The target was a LysR family transcriptional regulator, possibly a single domain of it.

Target sequence: MNIDTGVLRSLVFIKERGTFLSAATELNRTQSALSQQMALFEEQLGKSLFIRKGRNKVLNDEGMRIYKIAKLIIELTDEIKTSSAEK

Starting nanobody, numbered sequentially along the chain: QVQLVESGGGLVQAGGSLRLSCAASGITLSEGRMAWYRQDPGKQRALVARIDISGVLNYDDSVKGRFTISRDNAKNTVHLQMNSLKPEDTAVYYCNARNLVMRKNYWGQGTQVTVSS

Computed backbone of the complex, before any changes:
């Protein structure tokens, strides 16, 4: 199974922005597209990553574990893109 | 709320040593890029030393071999060991934490280092 770094970035933005709507806006995507991406990711893992809290979804314990890992992965992939001479 | 607090600055004779510390709250330093910058009067802040999230180190040429950046993940601190200090090292030194993905940039208040002849 290959995990797409774009999926990990989406997960990180959902947590950091607090809502699917805010994350989708920043990622230049629709909320429905982001939700479908997360639903597919949950299917790939065979695990639920979110819990409903009122009208919103927030990360559950497994979602938080994966978020912490994903955050490190995408920071490292973004580090690859920085110039070695960058100050 | 993110907060960076520098300490360890002061007055020191040329050839001496100082150790700067930066304590962080509200962020985990091992999850981001940490750096020390310095600012001479009338100039822009300039990179002194950086430790990337991967652990890769980068030093300004003027401090290589004299300064060492290090990170203590257990204490959530970053340090700058400054040896063989020169008058031209006199500046305000700033701790910086950077998140590349979220494009967040955090700065401490600065600590004065003065190296006398």
């Amino acid at each position: 199974m290959n995990i797409d770094t774009g999926v990990l970035r989406s997960l990180v933005f959902i947590k950091e922005r607090g809502t699917f709507l805010s994350a989708a806006t920043e990622l230049n995507r629709t909320q429905s597209a982001l939700s479908q991406q997360m639903a597919l990711f949950e299917e790939q893992l065979g695990k639920s990553l979110f819990i409903r809290k009122g009208r919103n979804k927030v990360l559950n314990d497994e979602g938080m574990r994966i978020y912490k890992i994903a955050k490190l992965i995408i920071e490292l992939t973004d580090e690859i893109k920085t110039s070695s001479a960058e100050k | 709320q993110v907060q960076l607090v520098e300490s360890g600055g002061g007055l020191v004779q040329a050839g001496g040593s100082l150790r700067l510390s930066c304590a962080a709250s509200g962020i985990t330093l091992s999850e981001g890029r940490m750096a020390w910058y310095r600012q001479d009067p009338g100039k822009q802040r300039a990179l002194v030393a950086r430790i990337d999230i991967s652990g890769v180190l980068n030093y300004d040429d003027s401090v290589k071999g004299r300064f060492t950046i290090s990170r203590d993940n257990a204490k959530n601190t970053v340090h700058l060991q400054m040896n063989s200090l020169k008058p031209e090292d006199t500046a305000v030194y700033y701790c910086n934490a950077r998140n590349l993905v979220m494009r967040k940039n955090y700065w401490g208040q600065g600590t004065q280092v003065t190296v006398s002849s």

All structures and outcomes below were predicted by computer, and none was measured.

The first design combined R98K and M102R in CDR3. R98 had grazed target E86, and M102 had rested against target F13 and E16. Introduced into the binder, the pair compromised predicted affinity. No reliable pose emerged, possibly because a charged arginine suited the aromatic surface less well than methionine.

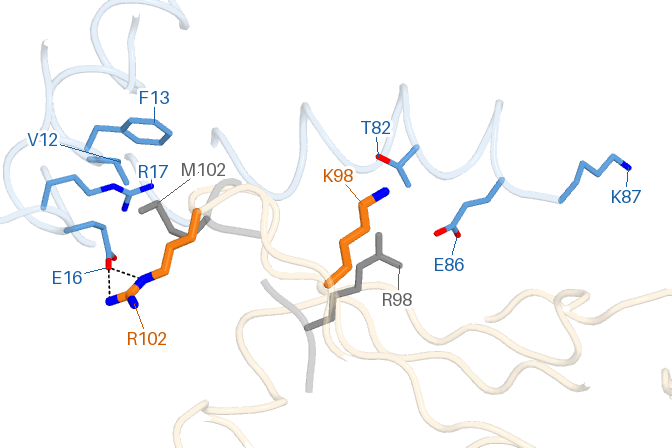
R98K and M102R near target F13, E16 and E86, with old side chains gray, new ones orange and target residues blue. Dashes in these pictures mark polar contacts in a single prediction; a bond that most other predictions lack is treated as absent in the text.

N58D and N99F changed a CDR2 residue that brushed target S84 and a CDR3 residue hydrogen-bonded to target E75. As a result, computed affinity decreased. The binding mode was uncertain, although phenylalanine could not have supplied the side-chain hydrogen bond.

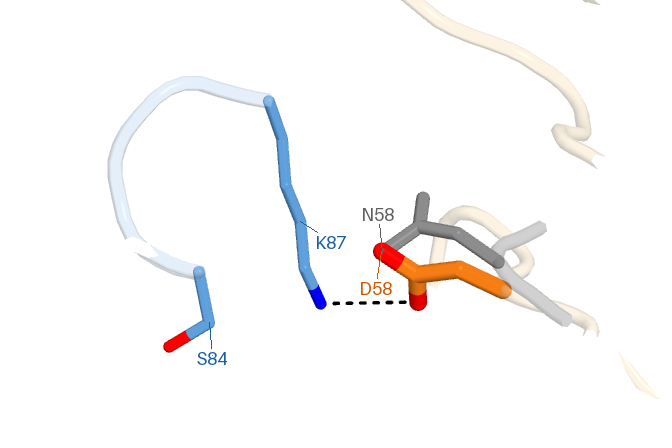
N58D beside target S84 and K87.

D52F removed a CDR2 acid lying against target E79, while V101I enlarged a CDR3 residue nestled among target F13, I74, E75 and D78. The mutant was expected to bind less avidly than the incumbent, still the starting nanobody. It could not be placed reliably, so crowding at position 101 remained conjecture.

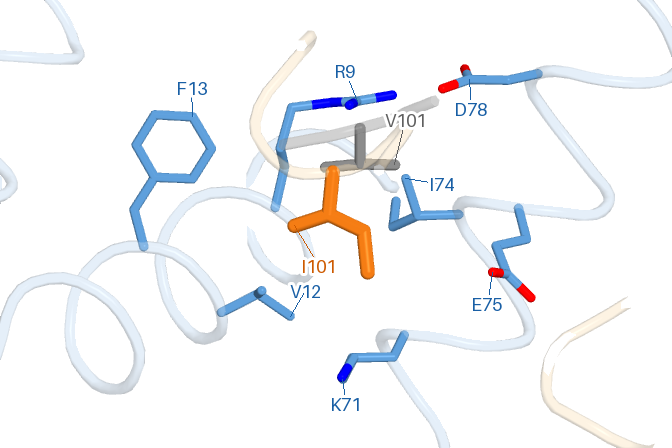
V101I among target F13, I74, E75 and D78.

The next design carried S30L and L100D. S30 in CDR1 had skimmed target L72, while L100 had lain against target D78 and E79, its backbone bonded to E75. The variant was predicted to be less able to bind. Its contacts were unresolved, but an aspartate between two acids would probably be repelled.

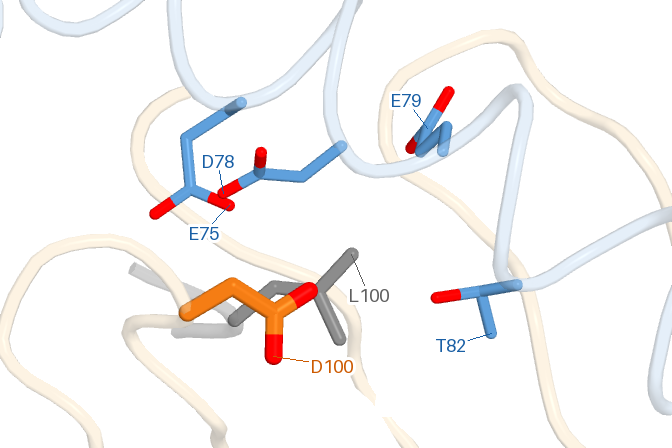
L100D beside target E75, D78, E79 and T82.

S54K replaced a CDR2 serine hydrogen-bonded to target E79, and M102L altered the residue covering target F13 and E16. Together they gave a lower modelled affinity. No dependable pose was found, and any attraction between lysine and the nearby acid seemed insufficient to compensate.

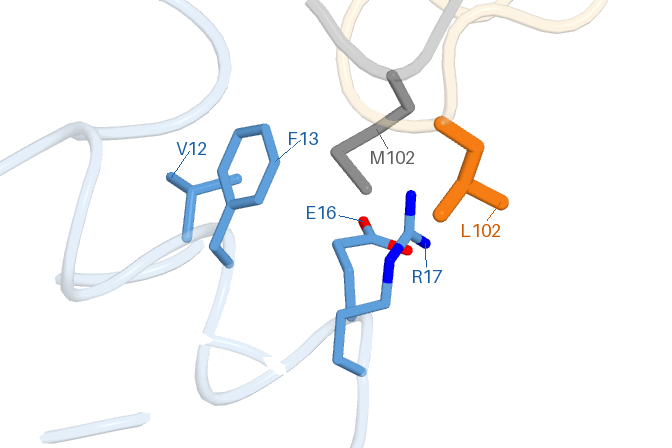
M102L laid onto the earlier pose, near target F13 and E16.

D52N neutralized the acid beside target E79, and L100F put a ring where leucine had met target D78 and E79. Predicted affinity fell as a result. The complex was poorly defined, leaving open whether the lost charge or the added bulk mattered more.

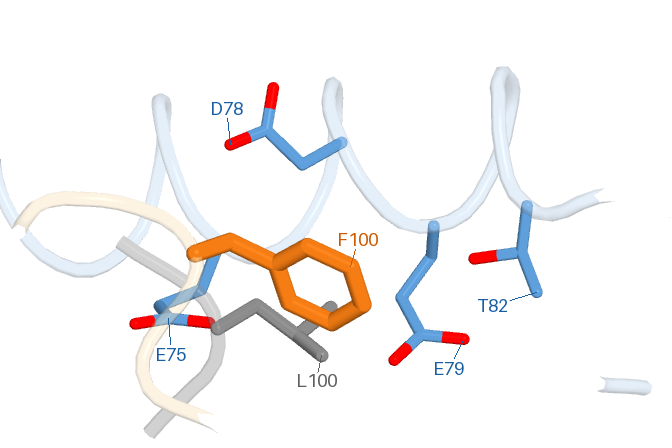
L100F near target D78, E79 and T82.

I53V shortened a CDR2 residue that touched target E75 and L76 and made a backbone hydrogen bond to E79, while K104R changed a CDR3 residue with no steady partner. The mutant was expected to bind more avidly than the incumbent, and both substitutions were carried forward. V53 kept the old contacts, R104 formed a salt bridge with target E16 despite the nearby target R17, and binder L100 gained contact with target T82. The salt bridge was a plausible source of the gain, though neither substitution was tested alone.

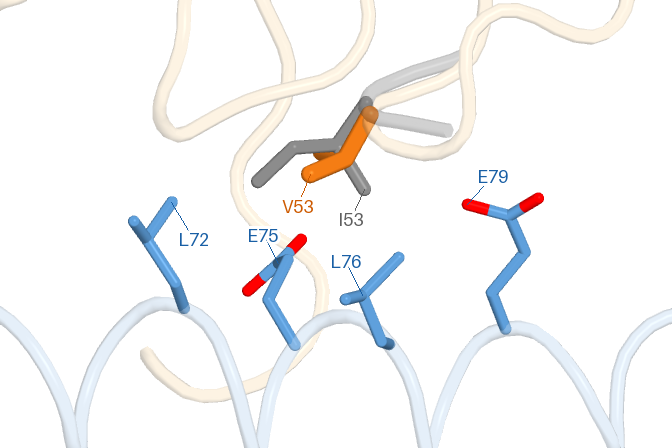
I53V beside target L72, E75, L76 and E79.

D52Q and S54R altered two residues facing target E79, the first through packing and the second through side-chain and backbone hydrogen bonds. The variant was predicted to be far less able to bind. No clear pose remained, perhaps because arginine could not fit where serine had approached so closely.

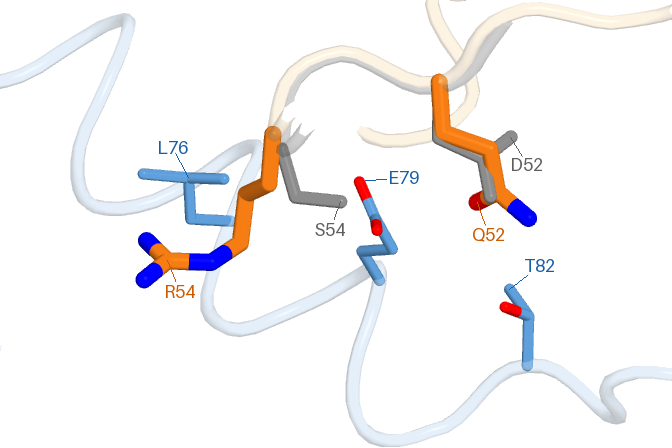
D52Q and S54R laid onto the earlier pose, near target L76, E79 and T82.

R50S and D52S shortened two CDR2 residues, which had respectively bonded to the backbone of target E86 and leaned on target E79. Their introduction reduced computed affinity. The geometry was unsettled, but serines were probably too short to keep both contacts.

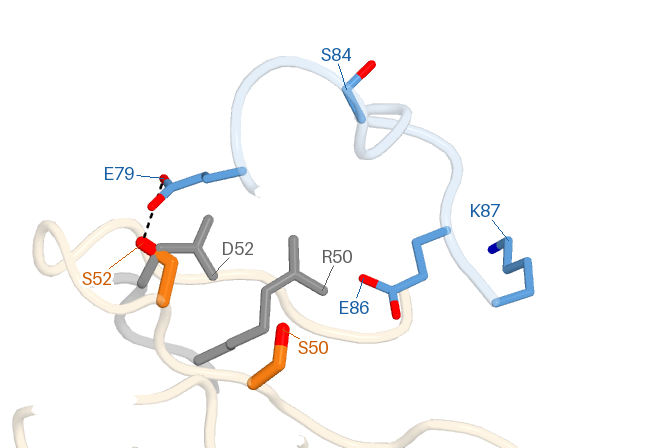
R50S and D52S near target E79, S84, E86 and K87.

R50Y and R98S removed two arginines holding target E86, the first by its backbone and the second, in this incumbent, by a salt bridge. Predicted affinity consequently dropped sharply. The binder had no trustworthy placement, consistent with a need for positive charge at the target's terminal loop.

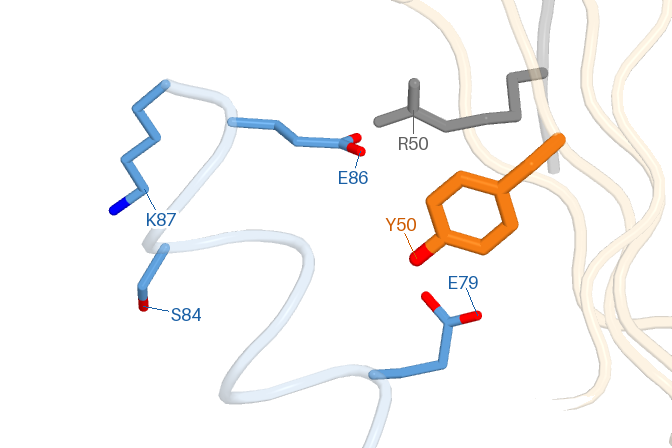
R50Y near target E79, S84, E86 and K87.

D52E and N99Q each added a methylene, to the acid against target E79 and the amide bonded to target E75. This mutant was expected to bind more avidly and became the incumbent. E52 still lay against E79, whereas Q99 only brushed target K71 and E75. Binder V53 and N58 lost backbone-mediated hydrogen bonds to target E79 and S84, and binder R104 came near the like-charged target K71. These contacts did not explain the improvement.

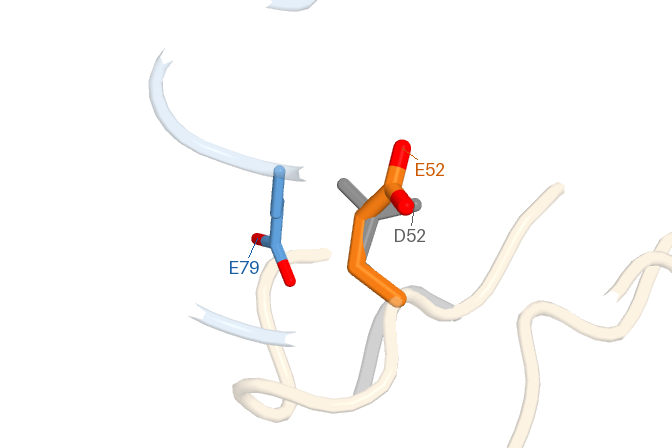
D52E beside target E79.

V101K placed a charge where valine had contacted target F13, I74, E75 and D78, and R104L removed the partner of target E16. The pair left the binder much less able to bind in the prediction. No pose was convincing, and burial of lysine and loss of the salt bridge were both plausible costs.

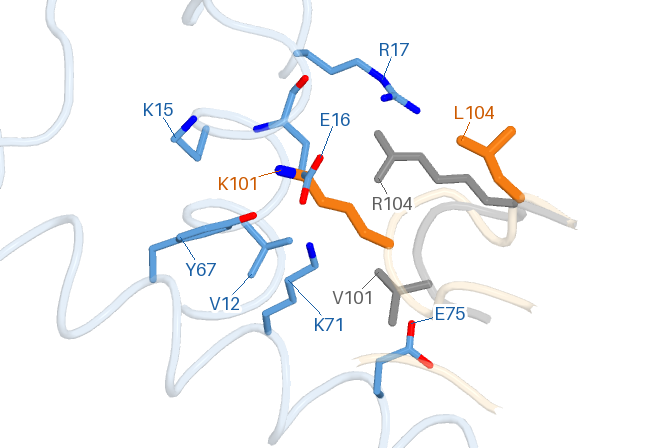
V101K and R104L laid onto the earlier pose, near target E16, R17, K71 and E75.

S30N and S54D replaced the serines that skimmed target L72 and bonded to target E79. Introduced together, they severely compromised predicted affinity. New contacts could not be assigned, but aspartate would have exchanged a hydrogen-bond donor for a larger group of the same charge as E79.

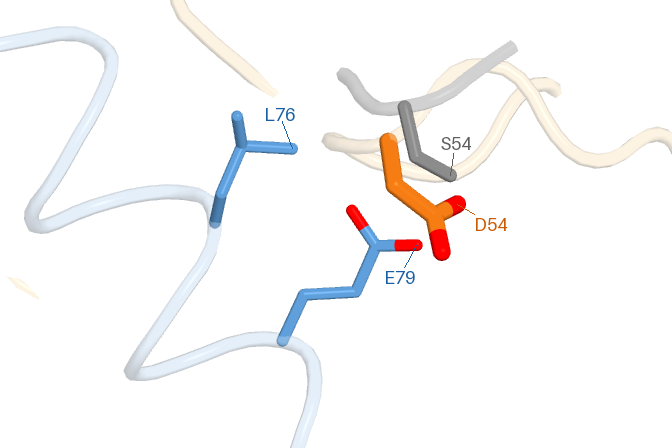
S54D laid onto the earlier pose, beside target L76 and E79.

V53N made a residue resting on target E75 and L76 polar, while Q99K charged one that brushed target K71 and E75. As a result, modelled affinity decreased greatly. N53 only grazed target E75, L76 and E79, K99 scarcely reached E75, and binder R104 no longer neighbored target K71. Lost hydrophobic packing on L76 may have contributed.

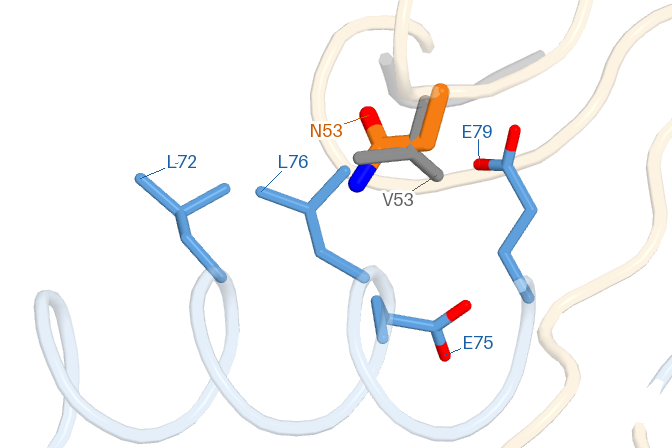
V53N near target L72, E75, L76 and E79.

V56I enlarged a CDR2 residue in marginal contact with target E79, and R103K changed a CDR3 residue lacking a stable partner. The mutant was expected to bind more avidly than the incumbent and replaced it. I56 remained marginal and K103 made no lasting contact, so the interface offered no evident reason.

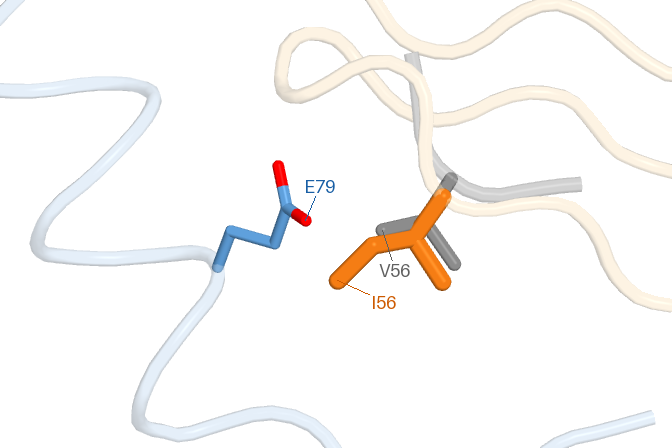
V56I beside target E79.

E52D restored the shorter acid against target E79, and S54R replaced the serine bonded to that same residue. The variant was predicted to be far less able to bind, and it lacked a reliable pose. Because aspartate had been tolerated earlier, S54R was the likelier cause.

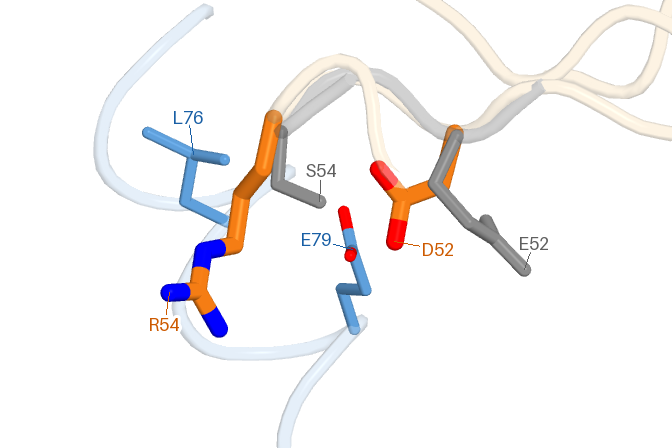
E52D and S54R laid onto the earlier pose, near target L76 and E79.

R50A removed a side chain bonded to the backbone of target S84 and E86, while S54F replaced the hydroxyl bonded to target E79. Together they gave a greatly reduced computed affinity. The arrangement was uncertain, but neither new side chain could have made those hydrogen bonds.

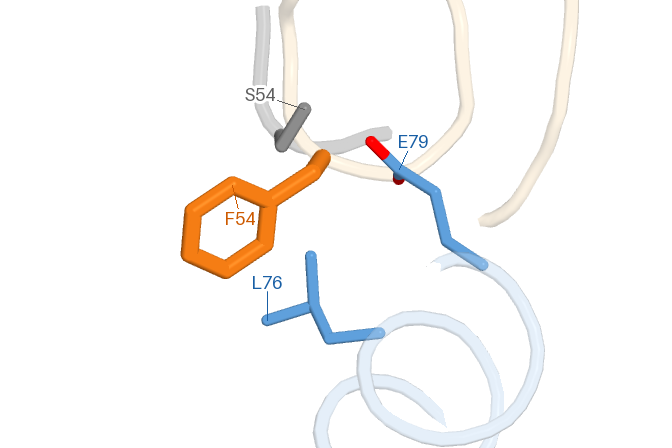
S54F laid onto the earlier pose, beside target L76 and E79.

The best design carried D52E, I53V, V56I, N99Q, R103K and K104R. It was predicted to bind far better than the starting nanobody, with moderate confidence in its interface.

Final sequence: QVQLVESGGGLVQAGGSLRLSCAASGITLSEGRMAWYRQDPGKQRALVARIEVSGILNYDDSVKGRFTISRDNAKNTVHLQMNSLKPEDTAVYYCNARQLVMKRNYWGQGTQVTVSS

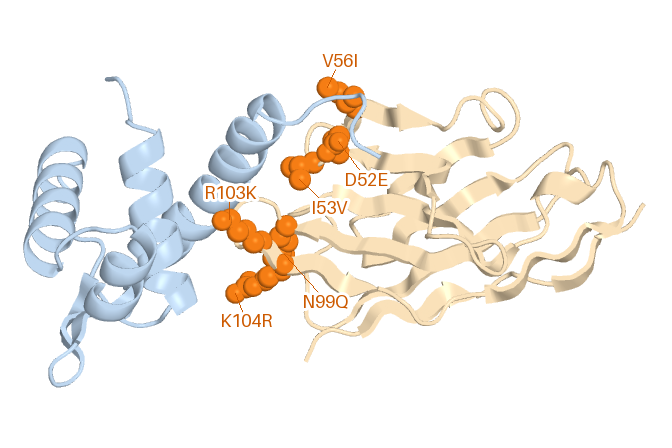
The final complex, with the target pale blue, the binder pale orange and side chains differing from the start as orange spheres.

Overall, the predictions favored a binder that combined nonpolar packing with polar contacts on a largely acidic surface. Moderately sized hydrophobic side chains supplied the packing: V53 on target L76, L100 on target D78, E79 and T82, V101 on target F13 and I74, and M102 on target F13 and E16. The backbones of L100 and V101 also bonded to target E75. Arginines suited the edges, with R33 and R98 pairing with target E86, R50 holding the backbone of that loop, and R104 pairing with target E16. Binder E31 complemented target K71.

Opposite target E79, the predictions favored a small hydrogen-bond donor at position 54 and, despite the like charge, an acid at 52. Every design that replaced S54, whether with a basic, acidic or aromatic residue, fared worse, as did every design that neutralized position 52. Charged or polar residues at the hydrophobic positions and removal of the contacting arginines were also disfavored. Because all substitutions came in pairs, these preferences remained inferences, but each predicted gain came from conservative changes that adjusted size or shape while preserving chemistry.